Biochemist: The site on this DUF2384 domain-containing protein is mostly helical, with hydrophobic side chains set among acidic and basic ones. How does a nanobody cover the greasy parts without stranding a charge?

Target: MKTLLNRLSIATGIGDNAPDEPGARVGYRLARMSKAARQRAEALRRIAIEDLGSSERADRWLSERVPFLGHRRPIDMMHTRKGTAAVEHTLFNMRHGIYS

Starting nanobody: QVQLQESGGGLVQAGGSLRLSCAGSGRISDFSIVAWFRQAPGKEREFVSSIALEVNVTVYRDSVKGRFTIARDNAANAVYLQMNSLKPEDTAVYYCAALDRATRDLYWGQGTQVTVSS

Predicted starting complex, target first:
Amino acid sequence: MKTLLNRLSIATGIGDNAPDEPGARVGYRLARMSKAARQRAEALRRIAIEDLGSSERADRWLSERVPFLGHRRPIDMMHTRKGTAAVEHTLFNMRHGIYS
Amino acid sequence: QVQLQESGGGLVQAGGSLRLSCAGSGRISDFSIVAWFRQAPGKEREFVSSIALEVNVTVYRDSVKGRFTIARDNAANAVYLQMNSLKPEDTAVYYCAALDRATRDLYWGQGTQVTVSS
Repeated sequence: MKTLLNRLSIATGIGDNAPDEPGARVGYRLARMSKAARQRAEALRRIAIEDLGSSERADRWLSERVPFLGHRRPIDMMHTRKGTAAVEHTLFNMRHGIYS
Repeated sequence: QVQLQESGGGLVQAGGSLRLSCAGSGRISDFSIVAWFRQAPGKEREFVSSIALEVNVTVYRDSVKGRFTIARDNAANAVYLQMNSLKPEDTAVYYCAALDRATRDLYWGQGTQVTVSS
């Protein structure tokens, strides 16, 4: 269960003490997800990488506040099914024309 | 390969209604998102509406909000687009698209013509 995440309680909620740097925030959030949630989130991150052109661009988007998502950061909501579905839906609409 | 089929298109007078249906060779639960697009002659294909099936969340282009409804029909193993208060500007070929839940491949139907006369 716990390891070097030893400074951070896994039992606490997601969002607490998350780094501001995009790659670090994404890594922090993924590490605290259940196995099933992480698999879904990682699959969606791969789609974001393809759509946005690089892992750096994808992690930046996943870490910034997105107006369509109520100014929430996508990565902060991807630990739940509903949050992951909302982020996926947003990426789909970005790719297919509603925000382009 | 997944094959999608639209149905329900046709000719209708302005103010009328049509219901489009999108069904595939597999189960509708195999998709995470189903969407409708349309293309009028000489114009680029444009987004109309989408539904995230797992959570039943819907999005509409502004010009169809309040007139069109996208919904899942589990009994028919399909997604439909109910189009009310149709206008001549809604005339287009309507395409269903579905995003495979596992592979994230996007599959397209062949389209159904909707013609709205004044």

Structural biologist: We can take it change by change, comparing each with the reference, the best design so far. Every structure and outcome here is predicted, with no measurement behind it. Numbering is sequential along each chain, not an antibody scheme.

Biochemist: The first round pairs S50D in CDR2 with R101L in CDR3.

Structural biologist: Ser50 hydrogen-bonds to the target's His89, and Arg101 lies near the like-charged target Arg81. The pair ranks far worse, with no reliable placement on the target. Burying an aspartate may be costly, but either change could be responsible.

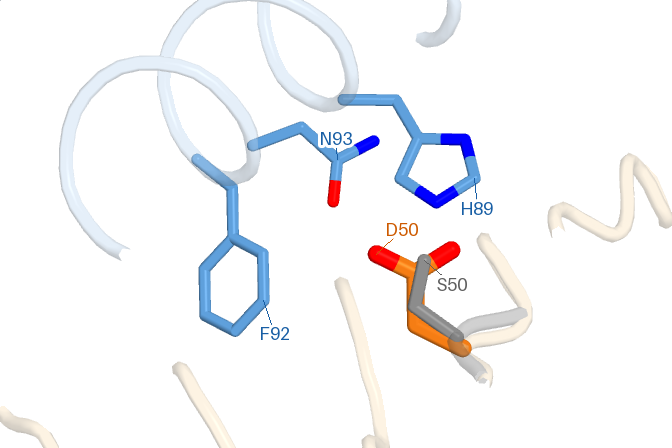
S50D overlaid on the earlier pose near target His89, Phe92 and Asn93, with the old side chain gray, the new orange and the target blue. In every panel, a dashed line is a polar contact in that particular model; only those that persist from model to model count as bonds in the text.

Biochemist: What about E54L, in CDR2?

Structural biologist: Glu54 forms a salt bridge with the target's Arg81. The variant is more likely to bind, by the model, and becomes the reference. Leucine lies against target Arg81, Lys82 and Ala85. Arginine and lysine have long hydrocarbon stems, and covering them probably outweighs the ion pair.

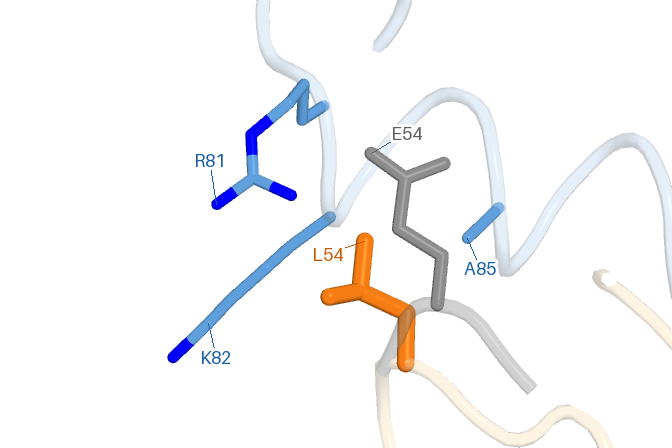
E54L beside target Arg81, Lys82 and Ala85.

Biochemist: And I33E, in CDR1?

Structural biologist: Ile33 nestles against the target's Glu88, His89 and Phe92. This ranks far worse, and the model cannot settle on a complex. Presumably a carboxylate is unwelcome between an aromatic ring and another acid.

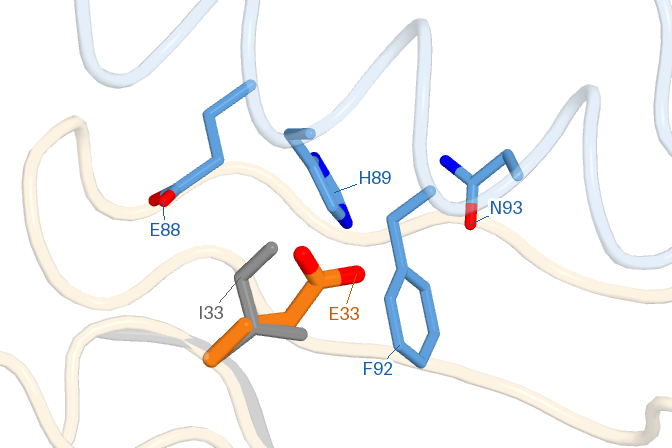
I33E overlaid on the earlier pose, with target Glu88, His89, Phe92 and Asn93.

Biochemist: Next is R104Y, in CDR3.

Structural biologist: Arg104 touches the target's Ile47 and Glu88, forming a salt bridge with the latter. The design ranks worse. Tyrosine still meets both, and the binder's Val57 reaches target His89, but that apparently doesn't repay the lost charge pairing.

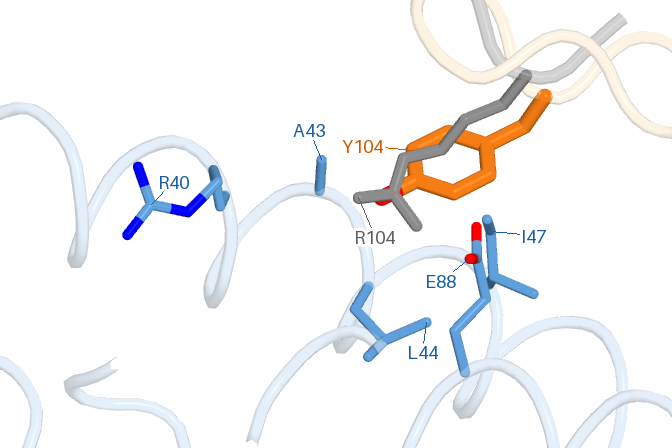
R104Y among target Arg40, Ala43, Leu44, Ile47 and Glu88.

Biochemist: How does R104I fare?

Structural biologist: It replaces the same arginine and is less likely to bind, by the model. Isoleucine keeps only target Ile47, and the binder's Val59 leaves target Phe68. It may be too short to make up for the salt bridge.

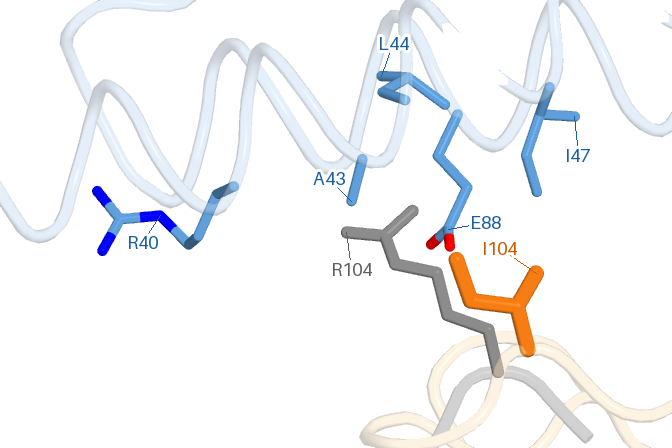
R104I with target Arg40, Ala43, Leu44, Ile47 and Glu88.

Biochemist: Then I51V, in CDR2?

Structural biologist: Ile51 only grazes the target's His89. The ranking is about level, so the reference stays. Valine grazes it too, suggesting a peripheral position, although the binder's Phe47 loses touch with target His96.

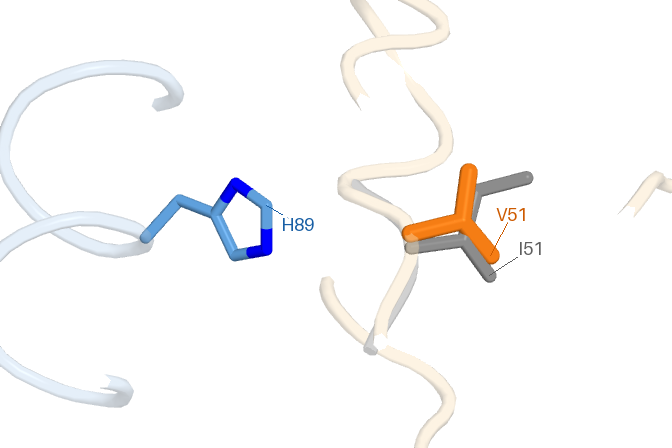
I51V near target His89.

Biochemist: What does R104F do?

Structural biologist: Again Arg104 gives up its hold on target Ile47 and Glu88. This ranks about the same and isn't kept. Phenylalanine spreads across target Ala43, Leu44, Ile47 and Glu88, while the binder's Val57 gains a contact and Val59 loses one. Broader hydrophobic coverage plausibly offsets the missing salt bridge, which tyrosine and isoleucine don't manage.

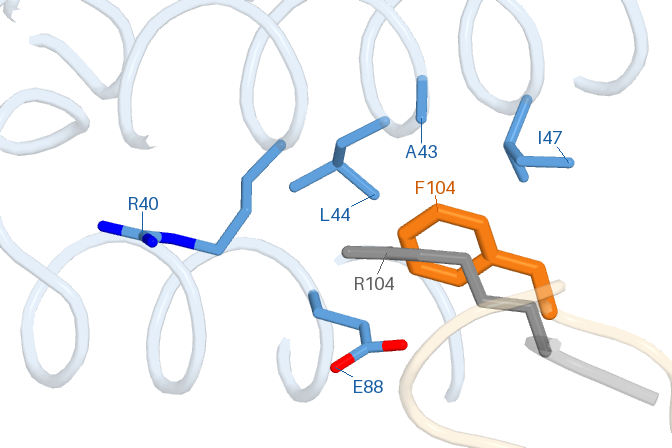
R104F amid target Arg40, Ala43, Leu44, Ile47 and Glu88.

Biochemist: And A52L, in CDR2?

Structural biologist: Ala52 rests on the target's His89. By the model, the variant is far less likely to bind, and its placement is uncertain. There is probably little room for more than a methyl against this helix.

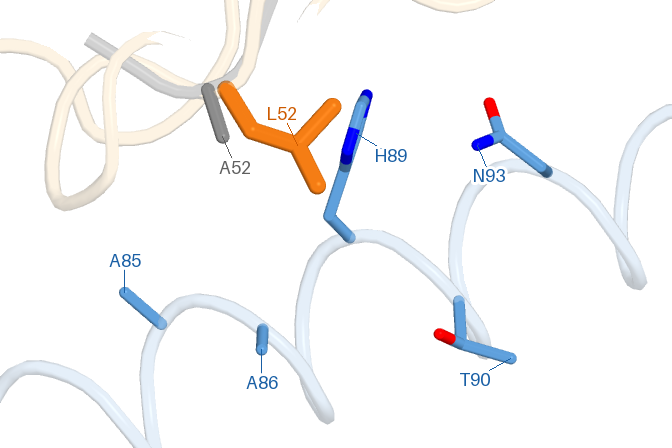
A52L overlaid on the earlier pose, with target Ala85, Ala86, His89, Thr90 and Asn93.

Biochemist: What about V55I, in the same loop?

Structural biologist: Val55 leans on the target's Lys82. The change ranks better and joins E54L in the reference. Isoleucine adds target Ala85 and Ala86, and the binder's Val57 meets target His89. The extra carbon seems to fill space those small alanines leave open.

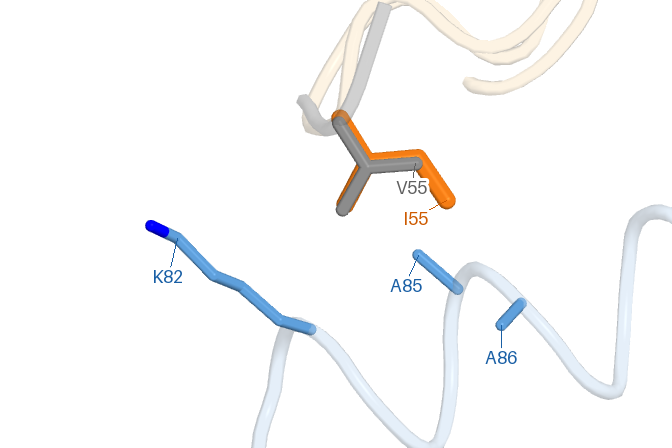
V55I beside target Lys82, Ala85 and Ala86.

Biochemist: Now S32I, in CDR1, together with R104K.

Structural biologist: Ser32 hydrogen-bonds to the target's Glu88, while Arg104 pairs with that acid and touches target Leu44 and Ile47. Together they rank worse. Ile32 contacts Glu88 but its side chain cannot hydrogen-bond. Lys104 keeps the salt bridge and Ile47 but misses Leu44, and the binder's Val57 slips off target His89. Any of these losses could matter.

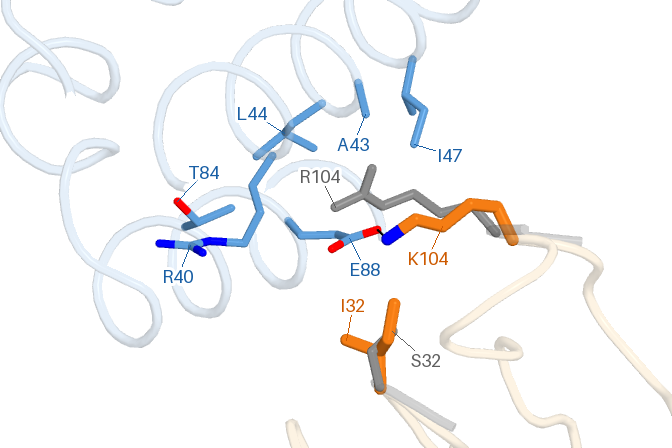
S32I and R104K with target Arg40, Ala43, Leu44, Ile47, Thr84 and Glu88.

Biochemist: And I33K?

Structural biologist: Ile33 still sits against target Glu88, His89 and Phe92. Lysine ranks far worse, giving no trustworthy complex, even with an acid nearby. Since both charges fare badly, this spot probably needs a nonpolar side chain.

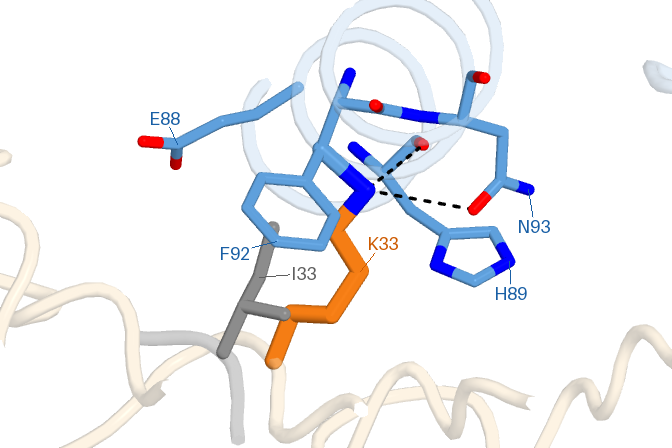
I33K overlaid on the earlier pose, with target Glu88, His89, Phe92 and Asn93.

Biochemist: How about I33V with L106M, in CDR3?

Structural biologist: Ile33 has those same neighbours, and Leu106 brushes the target's Phe92. The pair is less likely to bind, by the model. Val33 loses target Glu88, while Met106 meets target Phe92 and His96, and the binder's Leu99 gains Phe92. Shortening residue 33 may cost more than those gains return, but the effects aren't separated.

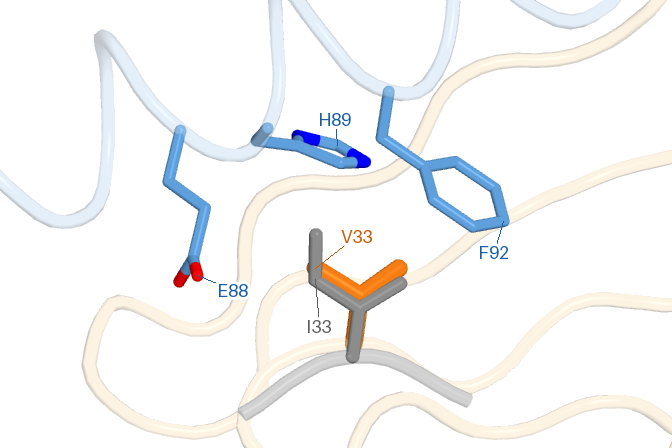
I33V beside target Glu88, His89 and Phe92.

Biochemist: What happens with D100L and D105P, both in CDR3?

Structural biologist: Neither aspartate has a consistent contact with the target. The design ranks better, and both changes enter the reference. Leu100 just skims target Glu88, and Pro105 stays clear. However, the backbone of the binder's Ala102 now hydrogen-bonds to Glu88, and Arg104 shifts its salt bridge from Glu88 to target Glu50. Proline may reshape the loop, or shedding acids may suit this acidic patch; neither change can take sole credit.

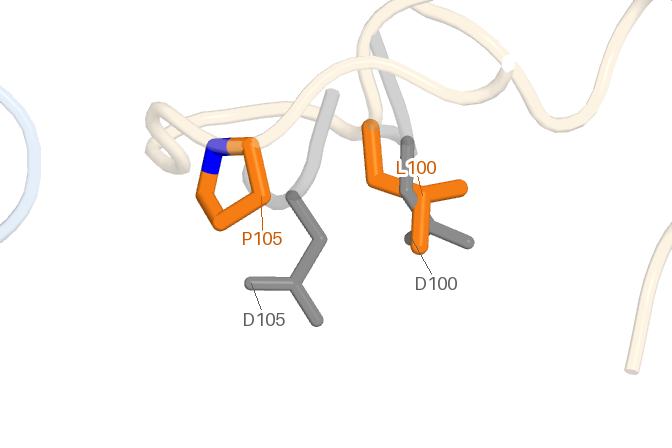
D100L and D105P, with no target residue close enough to be drawn.

Biochemist: Next, S32R with A35G, in CDR1.

Structural biologist: Ser32 hydrogen-bonds to target Glu88, and Ala35 touches target Phe92. The result ranks far worse. Arg32 gains a salt bridge with Glu88, but Gly35 loses Phe92. The binder's Ala102 also loses its backbone bond, and Arg104 a salt bridge with target Asp51. Arginine might displace CDR3, or glycine might leave a cavity.

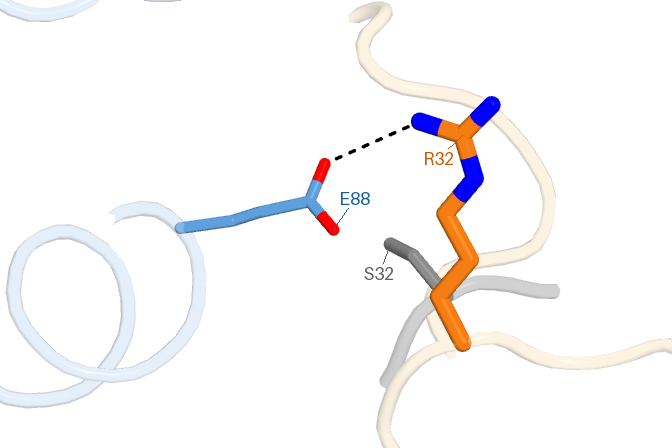
S32R beside target Glu88.

Biochemist: And L106G?

Structural biologist: In this reference, Leu106 lies against the target's Phe92. Glycine makes the design less likely to bind, by the model. It has no lasting target contact, though the binder's Arg104 now touches target Arg95. Uncovering the aromatic ring or loosening the loop could explain the drop.

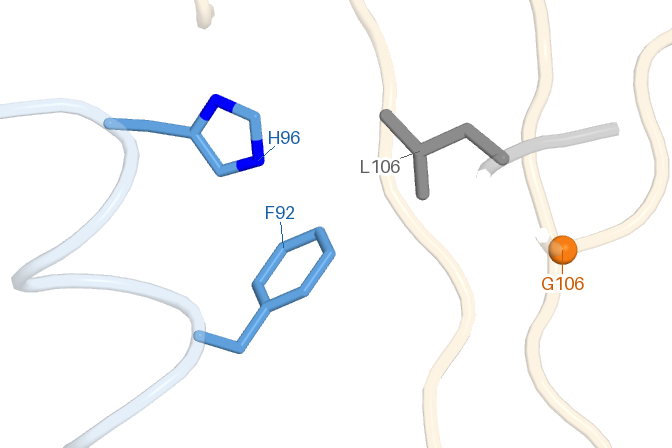
L106G near target Phe92 and His96.

Biochemist: What about R101F with T103V, in CDR3?

Structural biologist: Arg101 lightly touches target Glu88, and Thr103 skims target Ile47, Glu88 and Arg95. The ranking hardly moves, so neither change is kept. Phe101 meets target Arg40, Thr84 and Glu88, while Val103 has no persistent contact. The added contacts bring no clear net benefit.

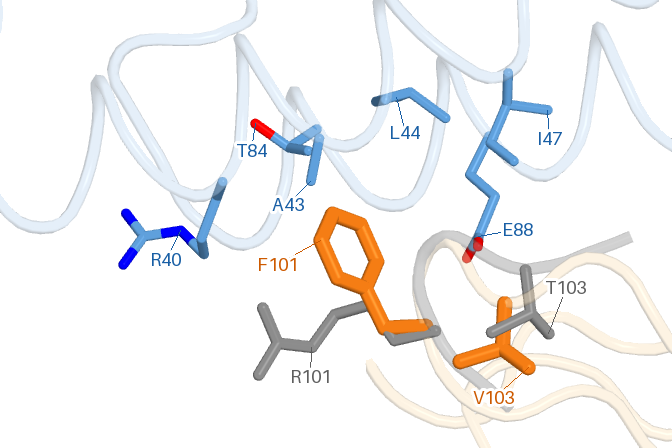
R101F and T103V with target Arg40, Ala43, Leu44, Ile47, Thr84 and Glu88.

Biochemist: Which design comes out best overall?

Structural biologist: The one carrying E54L, V55I, D100L and D105P. It ranks far better than the start, with a confidently predicted interface.

Final nanobody: QVQLQESGGGLVQAGGSLRLSCAGSGRISDFSIVAWFRQAPGKEREFVSSIALLINVTVYRDSVKGRFTIARDNAANAVYLQMNSLKPEDTAVYYCAALLRATRPLYWGQGTQVTVSS

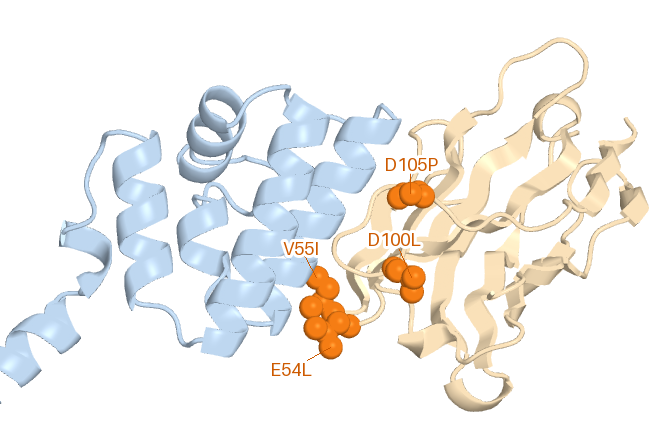
The whole final complex, target pale blue and binder pale orange, with side chains that differ from the start as orange spheres.

Biochemist: So what does this target want from a binder?

Structural biologist: The predictions favor a close, largely nonpolar fit around the target's His89 and Phe92. On the binder, that means isoleucine at 33, a small residue at 52, and Ala35, Phe37 and Leu106 covering Phe92. Framework Phe47 extends the cover to target His96 and Ile98. Positions 54 and 55 suit leucine and isoleucine, lying over the target's Arg81, Lys82, Ala85 and Ala86.

Polar contacts complete the fit. The binder's Ser32 and Ala102 backbone hydrogen-bond to target Glu88, and Ser50 to target His89 and Asn93. Arg104 covers target Ile47 and pairs with Glu50 and Asp51, in a loop carrying Leu100 and Pro105 instead of aspartates.

The predictions argue against charge at binder position 33, bulk at 52, glycine at 106, and tyrosine or isoleucine at 104. Replacing either serine is suspect too, though those changes appear only in pairs.